Scientist: The target is an NlpC/P60 domain-containing protein: MKSHDHLLDRQYDQERYNCVHFAHEAAMDLYEIDRGEALELFMQPKGEITFLPSRLKLLNPLPMPKEGCIVAFHPRLRNKPPHVGLFRGGKVLHLMEGGVSYLSEQVVMAMGFSRVSYYD

The starting nanobody, numbered sequentially along its chain, is: EVQLVESGGGLVQPGGSLRLSCAASGFSFRFYDMGWFRQAPGQEREFVALIHWSGRSTDYEDSAKGRFTISRDNAKNTVYLQMNSLKPEDTGVYFCAAGLPGRFELGNIDYWGQGTQVTVSS

Predicted starting complex, target first:
Amino acid sequence: MKSHDHLLDRQYDQERYNCVHFAHEAAMDLYEIDRGEALELFMQPKGEITFLPSRLKLLNPLPMPKEGCIVAFHPRLRNKPPHVGLFRGGKVLHLMEGGVSYLSEQVVMAMGFSRVSYYD
Amino acid sequence: EVQLVESGGGLVQPGGSLRLSCAASGFSFRFYDMGWFRQAPGQEREFVALIHWSGRSTDYEDSAKGRFTISRDNAKNTVYLQMNSLKPEDTGVYFCAAGLPGRFELGNIDYWGQGTQVTVSS
């Protein structure tokens, strides 16, 4: 499994480099997969992360996670933005305002999310 | 296959204008900061202009400020450089460049175009 240590210094900026941009870079770097078409469906032009039903219908959902797939975290409360990361080695590689983390789905869910979905 | 194809270069008199275009394909254009570097004979490539992936933020090298305007059209996967009040020192090959957000520097550019010649001469 390729190291992701070189990605750990990425810093969050909603407009310039948010969780969606990080997932895109990580998928390209670690798996050589361009997930930009799918990932842009989660993001508004100003960088706000949204899960709009009409956009989600365009995605390719997975019943089970697989290496390098998108992991989408649905907020428990409506005032909390949704979040995305990349499935890797049984855990999730993702970027939040506090920086890059590599955590289990359960730990990430405890940060305010009620449901997870997977997309290829 | 990734392609950045520049156009709009040419020969122009001092004080004139040119509009460069860069058509992109083969990668997720919307996720990249886009911009331009130029290279004069015998020199290294130098930063000219950058536009953020969202189109809301731009940056320019000092001599280009007030004279050049960078813009992008994400629907057409195209970035533009409007160059006004051109000077002989603007002469060089202009390269379209794509880099990940926050890393738009010469050593970190992911994709380069082949360049278009701009010559400003009386």

Colleague: All structures here, and all judgments of whether binding rises, falls or holds, are computed rather than measured.

Scientist: If the binder carries L100→N in CDR3, does it bind more strongly?

Colleague: Yes, it is predicted to, and this variant becomes the running best. Both side chains rest against target E25, so the contacts alone don't explain the gain. A polar amide may suit that acidic neighbour better than leucine does.

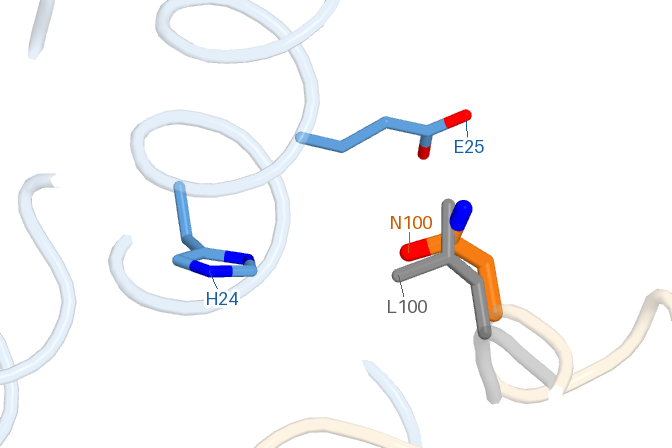
L100→N beside target H24 and E25, with the old side chain gray, the new one orange and target residues blue. Dashes in these pictures mark polar contacts in a single prediction; only those that persist from model to model count as bonds in the text.

Scientist: Does F31→P in CDR1 make it a better binder?

Colleague: No, a far worse one, by prediction. The binder's F31 nestles among target V20, H21, H24, G36, L39, E40 and M43, and the proline variant has no reliable placement. Proline probably cannot fill that largely hydrophobic patch, and may also distort the loop.

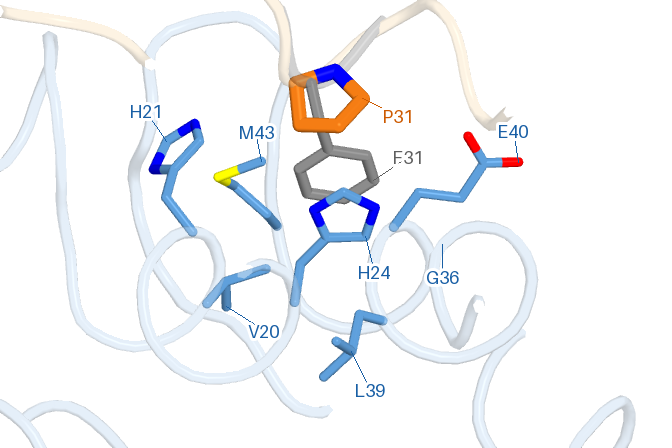
F31→P laid onto the earlier pose, among target V20, H21, H24, L39 and M43.

Scientist: Suppose P101→F goes into CDR3. What happens to binding?

Colleague: It is expected to weaken sharply. Proline sits against target Y17, while with phenylalanine the binding arrangement is uncertain. The larger ring may not fit, or the loop may need proline's rigidity.

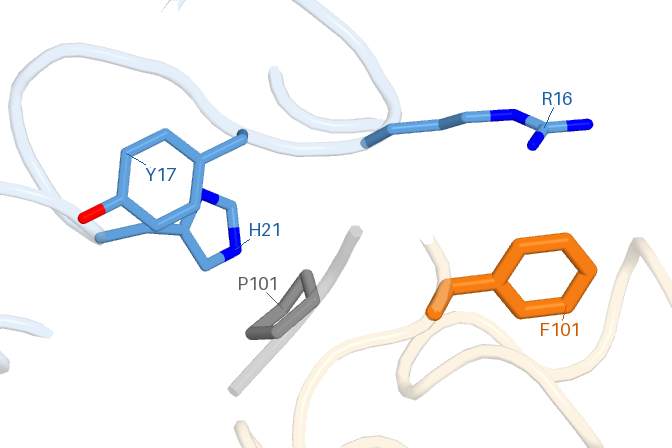
P101→F laid onto the earlier pose, near target R16, Y17 and H21.

Scientist: Is H52→W in CDR2 bad news for binding?

Colleague: No, the prediction is good news, and W52 joins N100 in the running best. Both rings touch target R16, but the broader indole may offer arginine a better surface. Elsewhere, binder D33 gains a salt bridge to R16, and binder R56 settles against target E15.

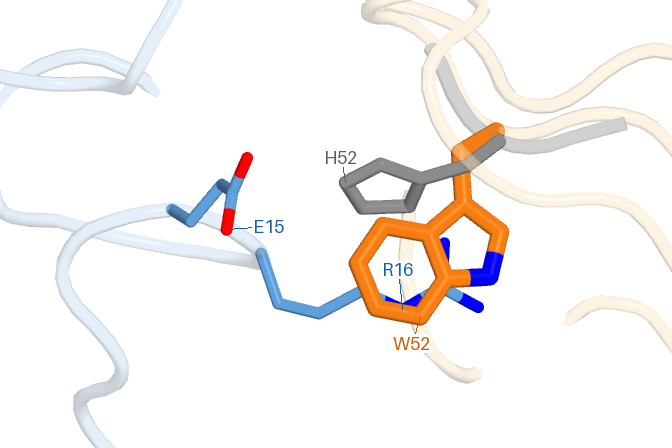
H52→W beside target E15 and R16.

Scientist: With S54→N, also in CDR2, does binding get stronger?

Colleague: Yes, much stronger in the prediction, so N54 is carried forward too. Serine only grazes target P45, whereas asparagine hydrogen-bonds to target E15, plausibly thanks to its longer reach. Binder W53 also gains contact with target R16 and P45, and binder P101 with R16.

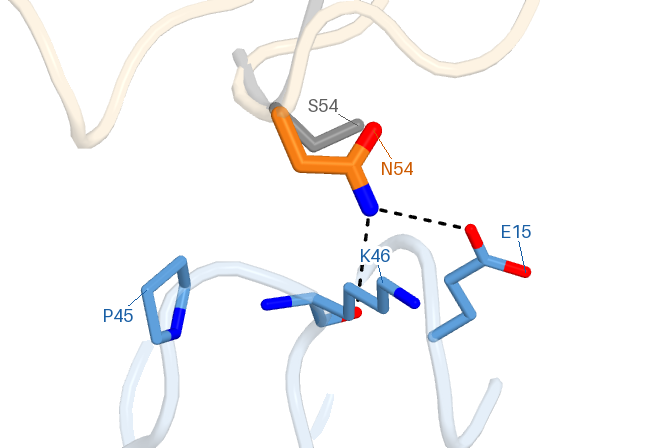
S54→N near target E15, P45 and K46.

Scientist: Does W52→S improve the binder?

Colleague: No, it is predicted to make it worse. Tryptophan now lies against target E15 and R16, while serine reaches only R16. Binder W53 and P101 lose their contacts with R16 as well, suggesting that the indole helps hold that arginine in place.

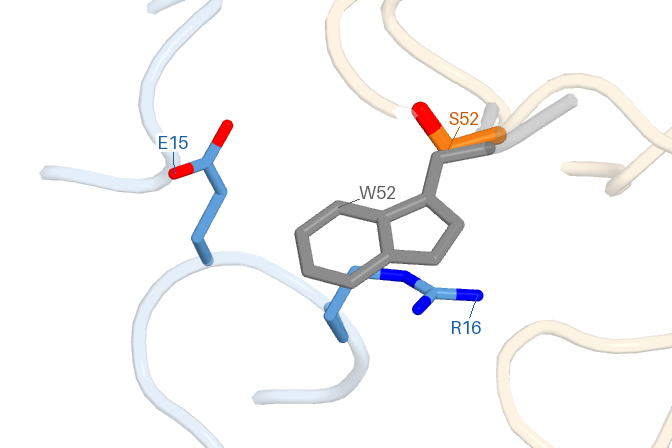
W52→S beside target E15 and R16.

Scientist: Suppose the binder takes F31→N. What happens?

Colleague: Predicted binding falls steeply. The variant cannot be placed with confidence, so its contacts are unknown. A small polar amide is presumably a poor substitute for a ring against target V20, L39 and M43.

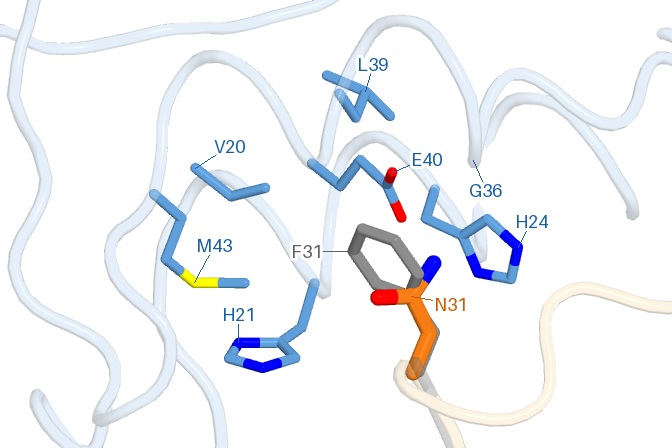
F31→N laid onto the earlier pose, among target V20, H21, H24, L39 and M43.

Scientist: Is R103→K in CDR3 bad news?

Colleague: Yes, modelled binding weakens. Arginine forms a salt bridge with target D9 while lying against the like-charged target R10. Lysine stays beside R10 but loses the bridge, perhaps because it is shorter. A new hydrogen bond from binder N100 to target E25 apparently doesn't compensate.

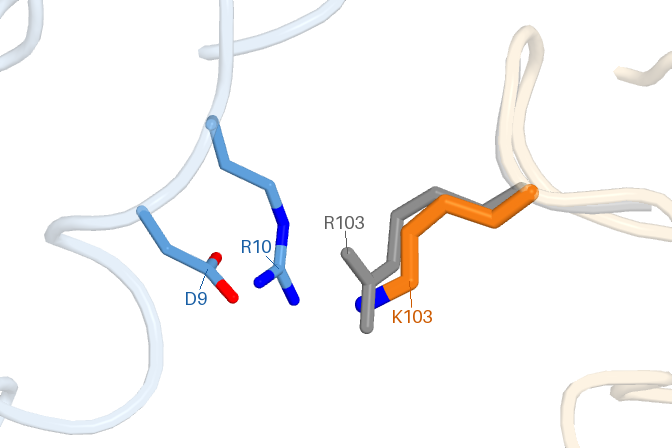
R103→K beside target D9 and R10.

Scientist: If CDR2 carries W53→N, does the binder hold more tightly?

Colleague: No, it is predicted to loosen instead. Tryptophan touches target R16, H21, M43 and P45, and hydrogen-bonds to H21 and the backbone of E15 and R16. Asparagine bonds only to R16, probably leaving the nonpolar surface uncovered. CDR1 shifts too: binder S28 trades its hydrogen bonds with target D34 for ones with E37 and E40, and binder R30 loses its salt bridge to E40.

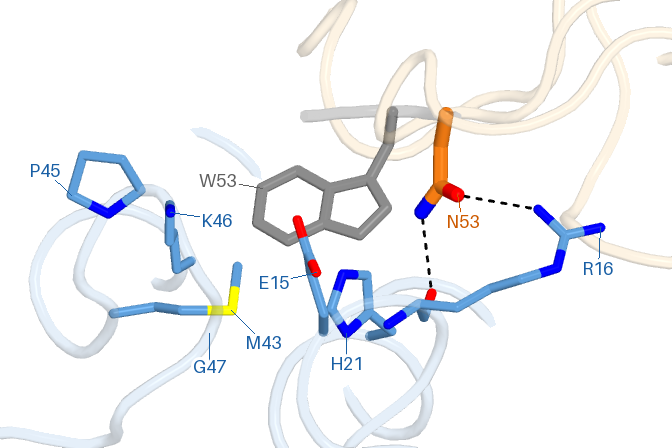
W53→N among target E15, R16, H21, M43 and P45.

Scientist: Does the mutation W52→H make a better binder?

Colleague: No, a much worse one, as computed. Histidine touches and hydrogen-bonds to target R16 but lacks tryptophan's contact with E15, and binder W53 comes away from target P45. The contacts don't make clear why this costs more than the smaller serine does.

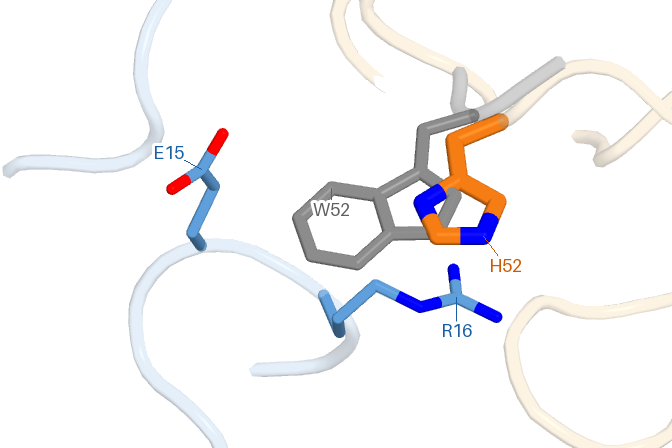
W52→H beside target E15 and R16.

Scientist: Suppose R103→E is introduced. How does binding respond?

Colleague: It is expected to drop heavily, and no dependable pose emerges. Glutamate would put a negative charge where arginine pairs with target D9, so repulsion is a plausible cause, despite the positive R10 nearby.

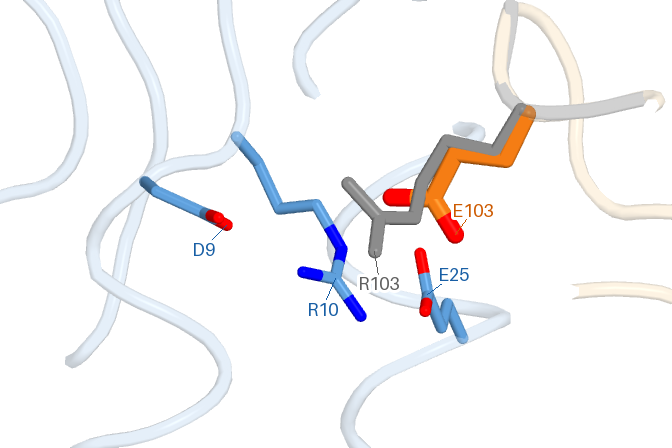
R103→E laid onto the earlier pose, with target D9, R10 and E25.

Scientist: Is R103→Y bad news for the binder?

Colleague: Yes, very bad news in the prediction. Tyrosine leans on target R10 and Y17 and hydrogen-bonds to the backbone of Q11, while binder N100 gains a hydrogen bond to target E25. But the salt bridge with D9 is gone, and it seems to matter more than these additions.

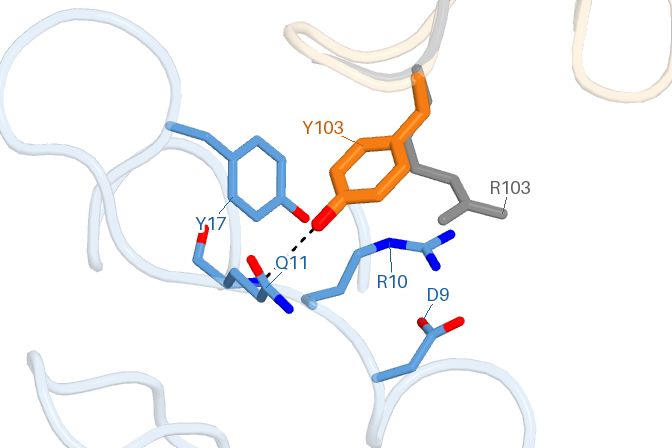
R103→Y among target D9, R10, Q11 and Y17.

Scientist: If the binder carries F31→Q, does binding strengthen?

Colleague: No, it is predicted to weaken greatly, with no trustworthy structure to inspect. Glutamine is longer than asparagine but fares similarly, which suggests that the patch around target V20, L39 and M43 needs nonpolar bulk or a flat ring.

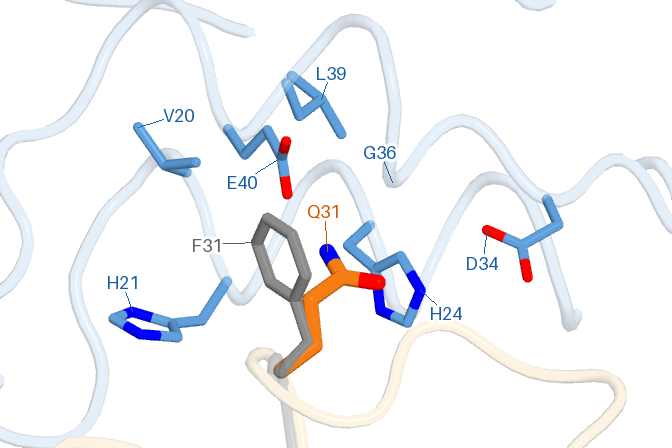
F31→Q laid onto the earlier pose, among target V20, H21, H24, L39 and E40.

Scientist: Does Y32→F in CDR1 make it a better binder?

Colleague: No, predicted binding is about the same, and the running best keeps Y32. Either ring rests on target H24, so the hydroxyl appears to add little.

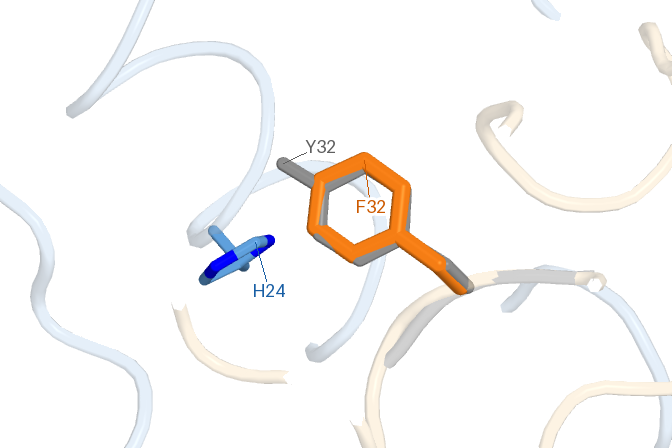
Y32→F beside target H24.

Scientist: Suppose CDR1 takes D33→R. What happens to binding?

Colleague: It is expected to become far weaker. Aspartate forms a salt bridge with target R16, and the arginine variant has no convincing placement. The mutation probably turns an attraction into a repulsion.

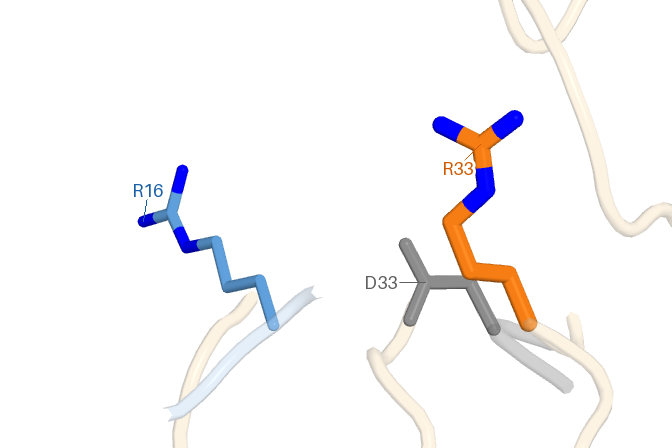
D33→R laid onto the earlier pose, beside target R16.

Scientist: Is N54→Y bad news?

Colleague: Yes, the predicted loss is large. Tyrosine lies against target P45 and K46 and gives up asparagine's hydrogen bond to E15. Binder W52 also loses touch with E15, and binder W53 loses its H21 hydrogen bond and P45 contact. The bulky ring may push CDR2 out of position.

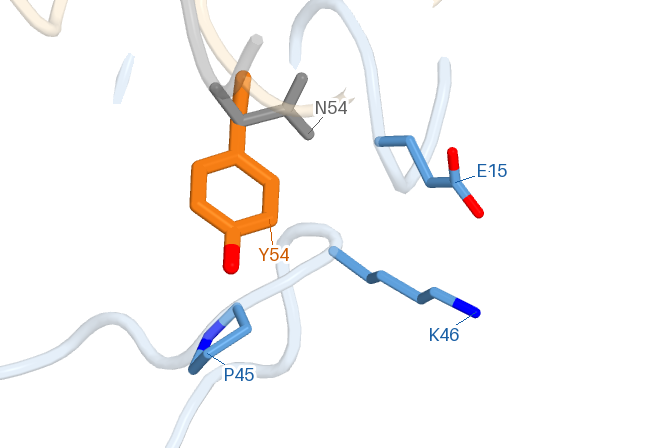
N54→Y near target E15, P45 and K46.

Scientist: Which design is best overall?

Colleague: The one combining L100→N, H52→W and S54→N, which has a confidently modelled interface and is predicted to bind far better than the start: EVQLVESGGGLVQPGGSLRLSCAASGFSFRFYDMGWFRQAPGQEREFVALIWWNGRSTDYEDSAKGRFTISRDNAKNTVYLQMNSLKPEDTGVYFCAAGNPGRFELGNIDYWGQGTQVTVSS

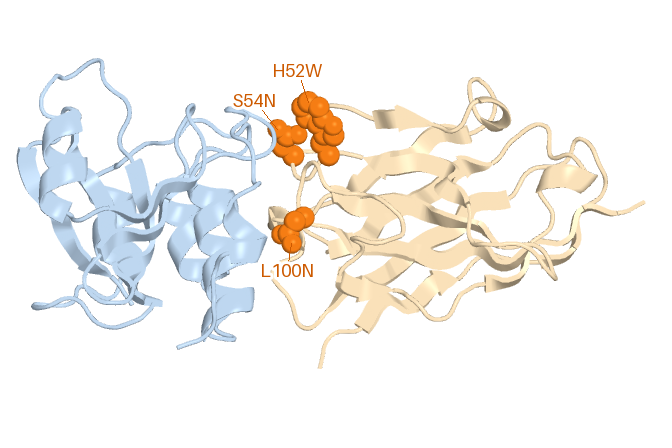
The whole final complex, with the target pale blue, the binder pale orange and the side chains that differ from the start as orange spheres.

Scientist: What does this target want from a binder?

Colleague: The predictions favor large aromatic side chains at binder positions 31 and 53: phenylalanine against the target's helical patch around V20, L39 and M43, and tryptophan across H21, M43 and P45. Around target E15 and R16, they favor tryptophan at binder position 52, a compact hydrogen-bonding asparagine at 54 and an acidic residue at 33. In CDR3 they prefer asparagine to leucine at 100, proline at 101, and arginine at 103 to reach target D9. Binder position 32 accepts tyrosine or phenylalanine.

They disfavor proline or amides at 31, asparagine at 53, smaller residues at 52, bulky rings at 54 or 101, and charge reversal at 33 or 103. Tyrosine is also a poor choice at 103, and even lysine, with the same charge as arginine, is predicted to fall short there.